# Editing a minibinder against a DUF4178 domain-containing protein

The target was a DUF4178 domain-containing protein from the Patescibacteria group.

Target sequence: MHVKDILKLELGSSISIFNEPFTYVGHAQIELDGGHTIRWLYDDEGRMLAVAPQEEELILFRELDEEVEPEDEMILLQGKEHEFSYEDAGNIIEIEGECPVDDEDRLMFSDYQAPGGGIVRLIENENTGESVGYVGVHVSDDDVTEM

Starting binder sequence: NEEEDEERLKELASELRFLIRLILPKEERRGIFLEIKRRLKAAGESREEMLRALEFMIEVLERLIEAAADDPEKRARAEALKRAVEEFYRRLSQ

Modelled complex:
Amino acid sequence: MHVKDILKLELGSSISIFNEPFTYVGHAQIELDGGHTIRWLYDDEGRMLAVAPQEEELILFRELDEEVEPEDEMILLQGKEHEFSYEDAGNIIEIEGECPVDDEDRLMFSDYQAPGGGIVRLIENENTGESVGYVGVHVSDDDVTEM
Amino acid sequence: NEEEDEERLKELASELRFLIRLILPKEERRGIFLEIKRRLKAAGESREEMLRALEFMIEVLERLIEAAADDPEKRARAEALKRAVEEFYRRLSQ
Repeated sequence: MHVKDILKLELGSSISIFNEPFTYVGHAQIELDGGHTIRWLYDDEGRMLAVAPQEEELILFRELDEEVEPEDEMILLQGKEHEFSYEDAGNIIEIEGECPVDDEDRLMFSDYQAPGGGIVRLIENENTGESVGYVGVHVSDDDVTEM
Repeated sequence: NEEEDEERLKELASELRFLIRLILPKEERRGIFLEIKRRLKAAGESREEMLRALEFMIEVLERLIEAAADDPEKRARAEALKRAVEEFYRRLSQ
């Protein structure tokens, strides 16, 4: 399933990712400071499908129950070292459905990568002061199917 | 004015991060993203550190222009961003 088709999903519909249902219940669209947009889709089980359309990037995240803080640009999670790999910031310009963030919130996020492909994303919301962590893996078009 | 300069730096850095992902192979990106992070943090401390961050960004853009030699559209984007960073650098240097 291509990124373009994922961006056209109707609220409440389900897709299969890694042979598991993802029931799309909401999204946040974020305009990054450089002017391009990304979209984070939320399911009914606290997962987030992060979509970077121009890079054709898909990452399936689940929320961490524990707080993590980087030391020396590294996060140790479940015995694996995740090293800083990327950061960005932007403002939410659109909300649909159920989202843990609000329109016009300013977000900052940073990614930490482990060998073998695990990714930790730390998100800080400037408006609420809240921080949340996610752990995820890259998803290919072949991993996503209609249900 | 100082707040406007910080906002401009963030805009330019975000555009730079996008171009790095567009032009450079994955293995070359992480060290550059880490250095951008360090330089942007330091830029919040003084005008001199902000100028040094812009100098580093120009160096990266020169590498991006070379890496995109065979792709005129990507090269033109990197050249345009380099001009914008240089213009900002000149304004801050007066």

All structures and effects on binding described here were computed by a prediction model, and none was measured in a laboratory.

## F18V

The first mutant placed valine at F18, in the binder's first helix, where the ring packed against the target's H36, Q54 and E55. It ranked far lower than the starting design, and no reliable binding pose emerged. Valine was probably too short to cover the same surface.

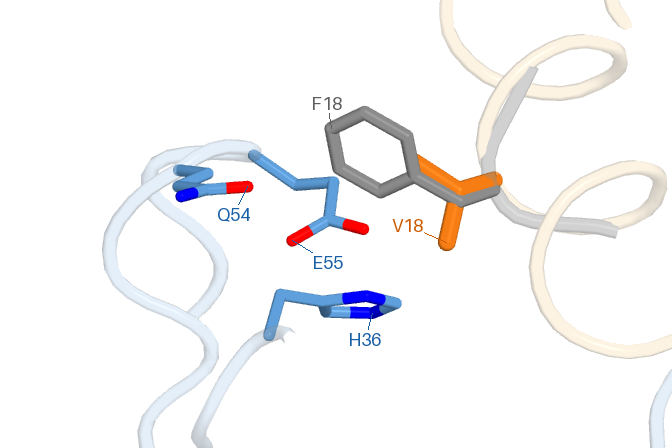
F18V is overlaid on the earlier pose, with the old side chain gray, the new one orange and target residues H36, Q54 and E55 blue. Only one of the repeated predictions is pictured each time, with dashes for its possible hydrogen bonds; the description keeps to bonds found in a majority of the models.

## F18H

Histidine next replaced the same phenylalanine beside the target's H36, Q54 and E55. The predicted effect was negative. The new ring hydrogen-bonded to those residues but no longer packed on E55, and binder R30 lost its packing on target S85. The added hydrogen bonds apparently did not make up for a smaller, more polar ring.

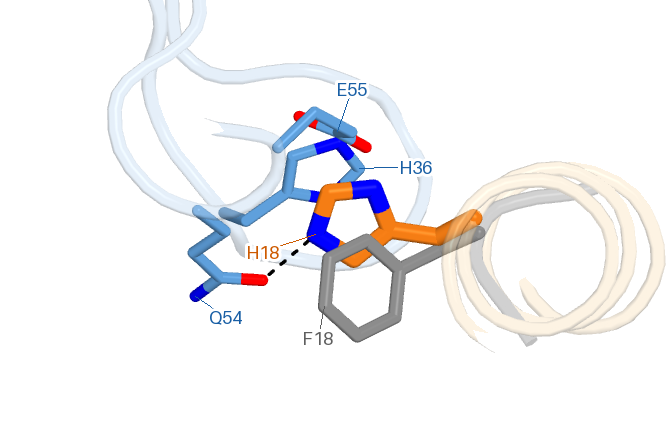
F18H is shown with target H36, Q54 and E55.

## R21T

Binder R21, in the first helix, lay against the target's E55 and Y86 and formed a salt bridge with E57. With threonine there, the mutant ranked much lower and could not be placed with confidence. The likely cost was the loss of both reach and positive charge beside acidic residues.

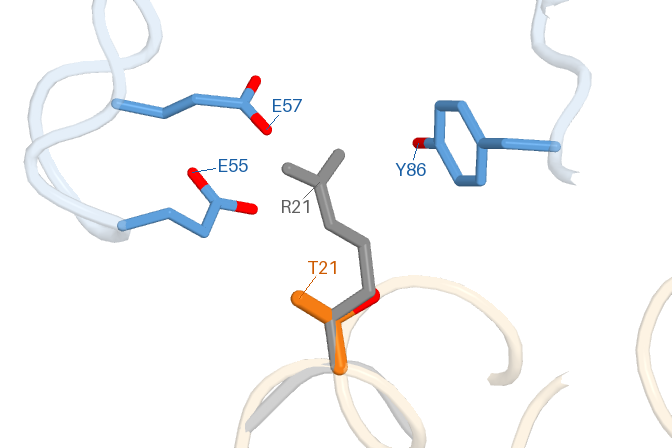
R21T is overlaid on the earlier pose near target E55, E57 and Y86.

## F18S

This edit exchanged the binder's ring over target H36, Q54 and E55 for serine. The predicted effect was strongly negative, leaving the pose uncertain. Both small replacements had fared worse than histidine, suggesting that the site needed a broad ring.

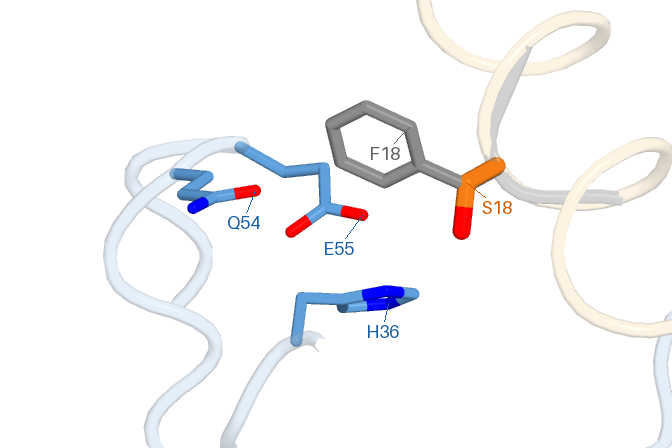
F18S is overlaid on the earlier pose beside target H36, Q54 and E55.

## L34K

In the binder's second helix, L34 rested on the target's E73 and F84. The lysine mutant ranked far lower, without a dependable pose. Although lysine might have paired with E73, it was presumably a poor substitute for leucine's branched hydrocarbon against F84.

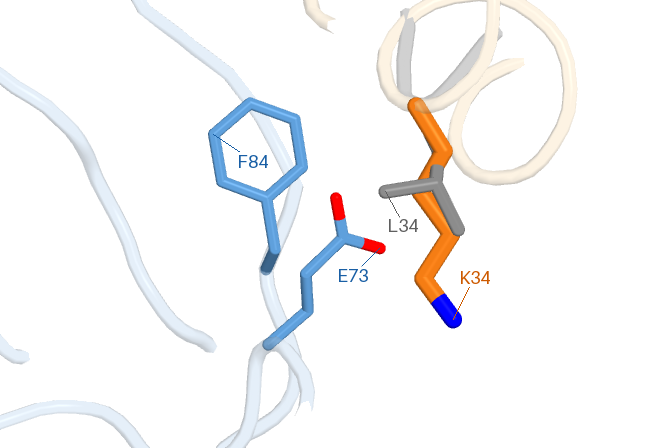
L34K is shown with target E73 and F84.

## L34M and K37Y

Binder L34 became methionine while K37, a helical turn away, became tyrosine. Both old residues touched target E73 and F84, and K37 also packed and formed a salt bridge with E87. The predicted effect was large and negative, and the binder's placement was unresolved. Lost charge or crowding could have been responsible, but neither edit was tested alone.

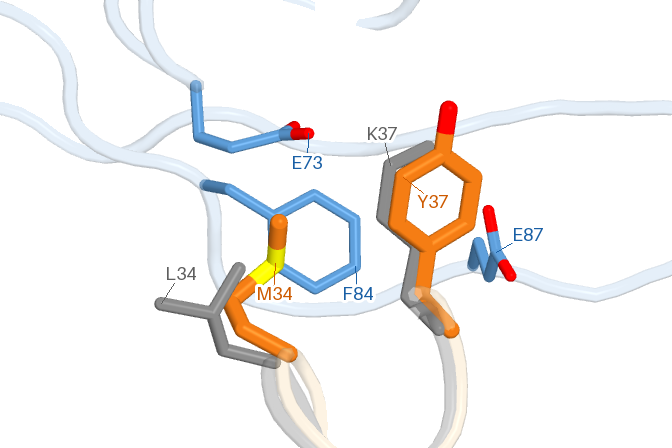
L34M and K37Y are overlaid on the earlier pose near target E73, F84 and E87.

## L34V

Valine shortened the binder leucine that spanned target E73 and F84. This mutant ranked lower. V34 kept the contact with F84 but not E73, and binder R30 stopped packing on target S85. Taken with the lysine result, this suggested a need for both nonpolar character and sufficient length.

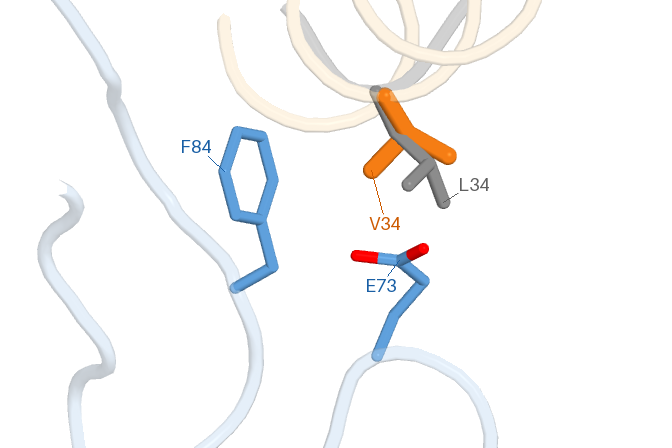
L34V is shown with target E73 and F84.

## F33I

Binder F33, also in the second helix, lay on the target's strand residues S85 and Y86. Changing it to isoleucine had a strongly negative predicted effect, and no trustworthy pose was found. A branched side chain may have fitted the strand less well than a flat ring.

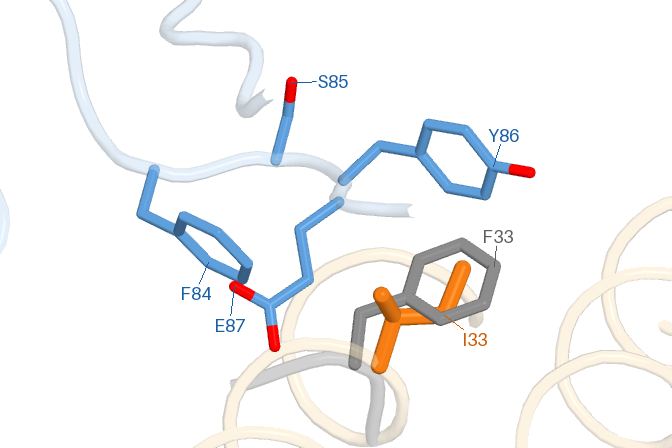
F33I is overlaid on the earlier pose along target F84, S85, Y86 and E87.

## F33H

Histidine then took the place of the binder phenylalanine on target S85 and Y86. The mutant ranked higher and became the working design. H33 packed on the same residues, so the contacts did not explain the gain. The contrast with isoleucine suggested that ring shape mattered more here than hydrophobicity.

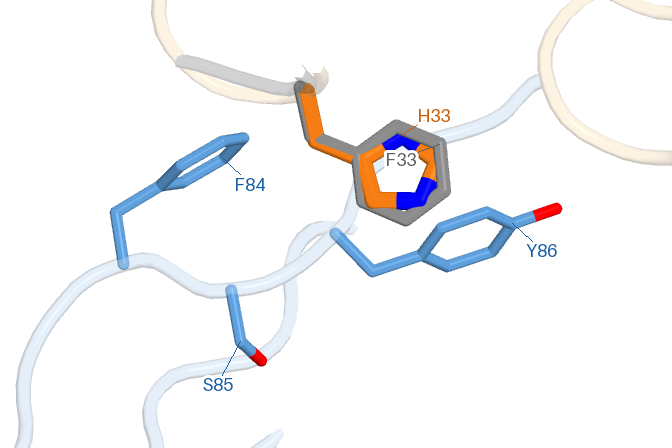
F33H is shown with target F84, S85 and Y86.

## E11A

Binder E11, in the first helix, only grazed the target loop at D33 and G34. Replacing it with alanine had a positive predicted effect, and the edit was carried forward. Contact remained marginal. Removing a negative charge near target D33, or alanine's preference for helices, may have helped.

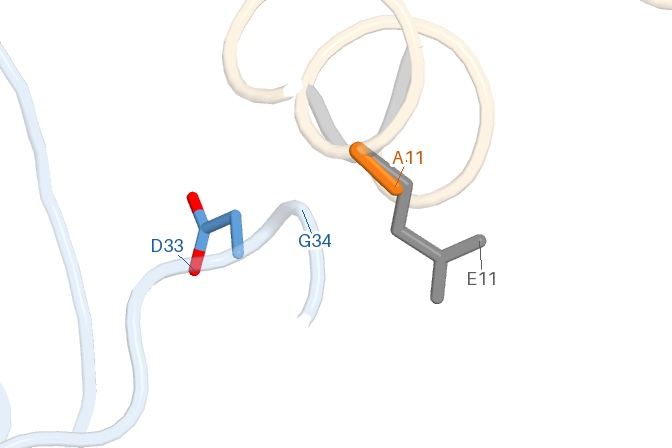
E11A is shown with target D33 and G34.

## R29Q

Glutamine replaced R29, a residue in the binder's second helix with no lasting target contact. The mutant ranked higher and became the new working design. Q29 made no persistent contact either, and binder R30 lost a hydrogen bond to the backbone of target F84. These contacts offered no explanation for the gain.

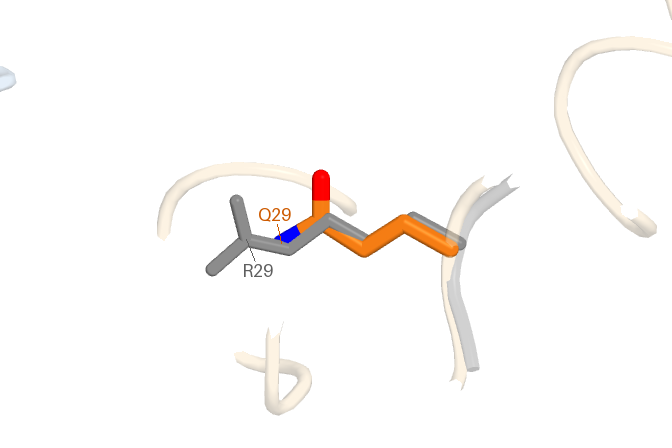
R29Q is shown with no target residue near enough to draw.

## A11N and K37D

Binder A11, at the fringe of target D33 and G34, became asparagine, and K37 became aspartate. The lysine had packed on target E73, F84 and E87, with salt bridges to the glutamates. The pair ranked far below the working design and gave no credible pose. Repulsion between aspartate and those glutamates was a plausible cause, although A11N could have contributed.

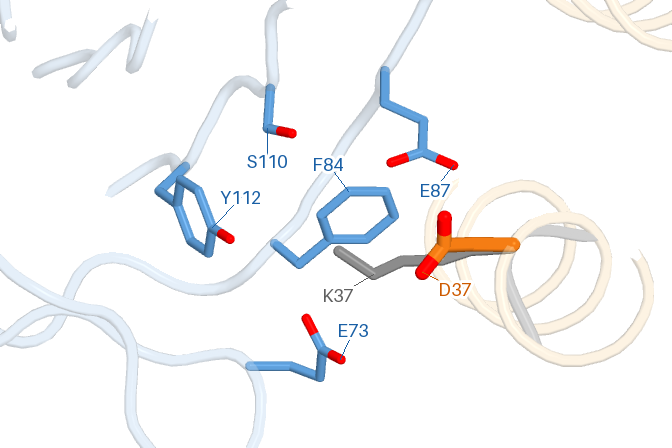
K37D is overlaid on the earlier pose among target E73, F84, E87, S110 and Y112.

## L22I and K37H

Isoleucine replaced L22, in the binder's first helix, which had no regular target contact. Histidine replaced K37, which lay on target F84 and bridged E73 and E87. The predicted effect was positive, and both edits entered the working design.

I22 packed on target E55, while H37 packed on F84 and E87 and hydrogen-bonded to E87. Binder R38 gained a salt bridge to target E73, and binder R30 gained packing on S85. Added packing and rearranged polar contacts probably offset the lysine's lost salt bridges, but the credit could not be divided between the edits.

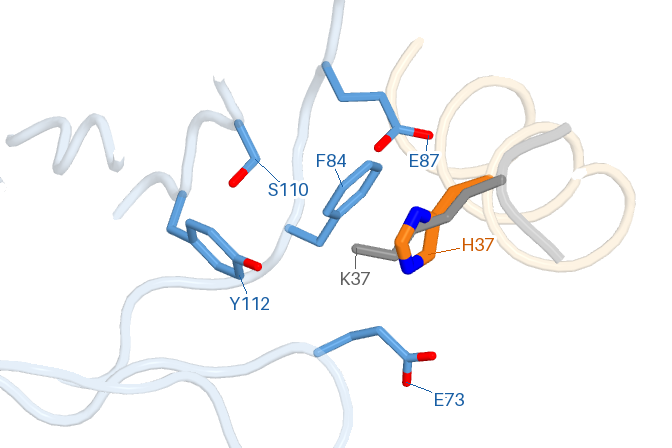
K37H is shown with target E73, F84, E87, S110 and Y112.

## R21S

Serine was substituted for binder R21, which by now formed salt bridges with target E55 and E57, packed on E55 and Y86, and hydrogen-bonded to Y86. The mutant ranked much lower. S21 retained only packing and a hydrogen bond with E55.

Elsewhere, binder H33 lost contact with target S85 and binder K10 moved away from target R106, while binder H37 and K41 gained contacts with target E73. As with threonine, a short neutral side chain seemed unable to do arginine's work.

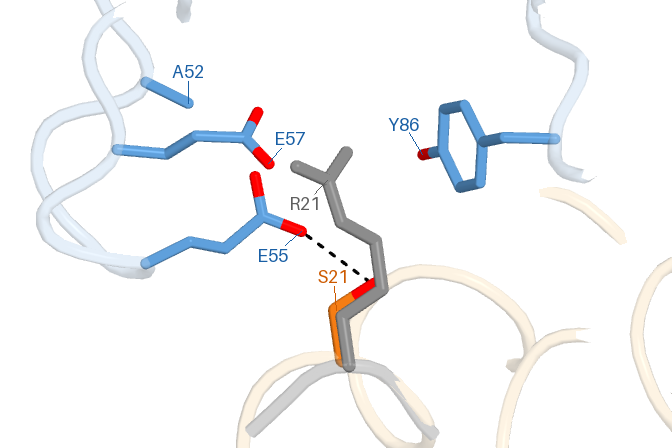
R21S is shown with target A52, E55, E57 and Y86.

## K10R and R30Y

Binder K10, in the first helix near the like-charged target R106, became arginine. Binder R30, which formed a salt bridge with target E83 and packed on F84 and S85, became tyrosine. The ranking was essentially unchanged, and neither edit was kept. R10 remained near R106, while Y30 packed on S85 and hydrogen-bonded to target Q113, perhaps compensating for the lost contacts.

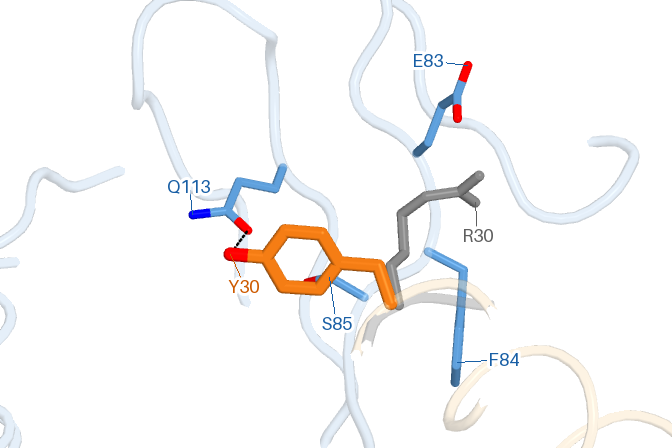
R30Y is shown with target E83, F84, S85 and Q113.

## E15L

Leucine replaced E15, which brushed target G34 from the binder's first helix. The predicted effect was neutral, so the working design stood. L15 was equally peripheral, probably leaving little surface for it to bury.

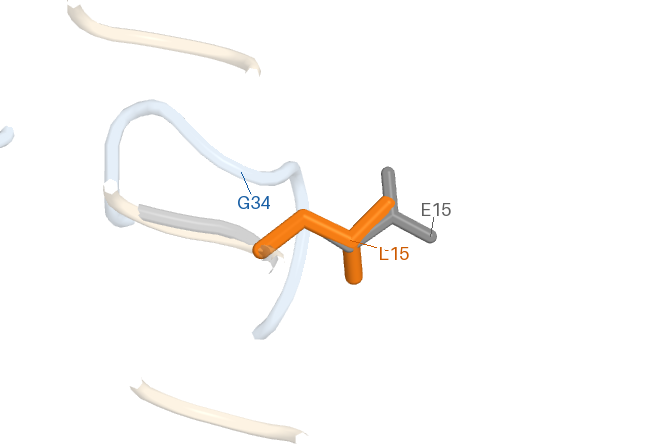
E15L is shown with target G34.

## K10R

Here arginine alone replaced the binder lysine near target R106. The mutant ranked about level with the working design and was not adopted. The like charges remained close, and the result implied that R30Y had also been roughly neutral.

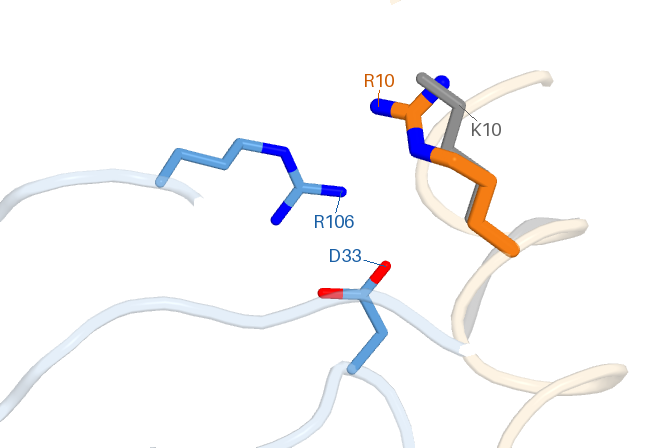
K10R is shown with target D33 and R106.

## A11I and E15D

Binder A11, lightly touching target D33 and G34, became isoleucine, and binder E15, lightly touching G34, became aspartate. The predicted effect was negligible, and the working design was retained. Both new residues stayed at the margin, where these changes in size apparently mattered little.

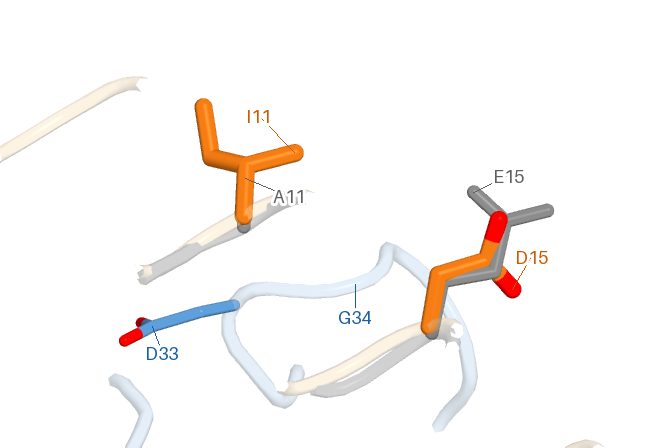
A11I and E15D are shown with target D33 and G34.

## The final design

The best design carried E11A, L22I, R29Q, F33H and K37H. It ranked far higher than the start, with a confidently predicted interface.

Final binder sequence: NEEEDEERLKALASELRFLIRIILPKEEQRGIHLEIHRRLKAAGESREEMLRALEFMIEVLERLIEAAADDPEKRARAEALKRAVEEFYRRLSQ

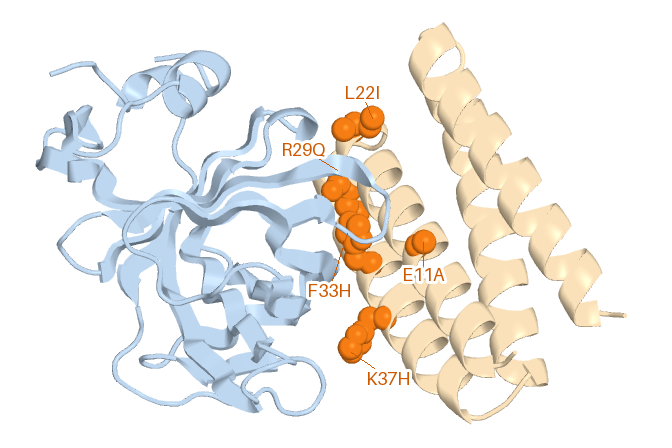
The final complex is shown with the target pale blue, the binder pale orange and the side chains that differ from the start as orange spheres.

## What this target wants from a binder

The predictions favored a binder with two helices set against an acidic surface containing exposed aromatic residues. In the first helix, they favored phenylalanine at 18 over target H36, Q54 and E55, and a long, positive arginine at 21 reaching E55, E57 and Y86. Binder S14 hydrogen-bonded to target G34 and D88, and binder R17 formed salt bridges with E87 and D88, although neither was varied.

In the second helix, they favored a ring at 33, preferably histidine, against target S85 and Y86, and leucine at 34 against E73 and F84. Histidine at 37 was favored together with isoleucine at 22, with binder R38 pairing with target E73. Alanine at 11 and glutamine at 29 helped despite little or no contact, while positions 10, 15 and 30 tolerated the replacements tried.

The predictions argued against small side chains at binder positions 18 and 21, histidine at 18, isoleucine at 33, and lysine or valine at 34. Aspartate and tyrosine at 37 were also suspect, though each was seen only alongside another edit.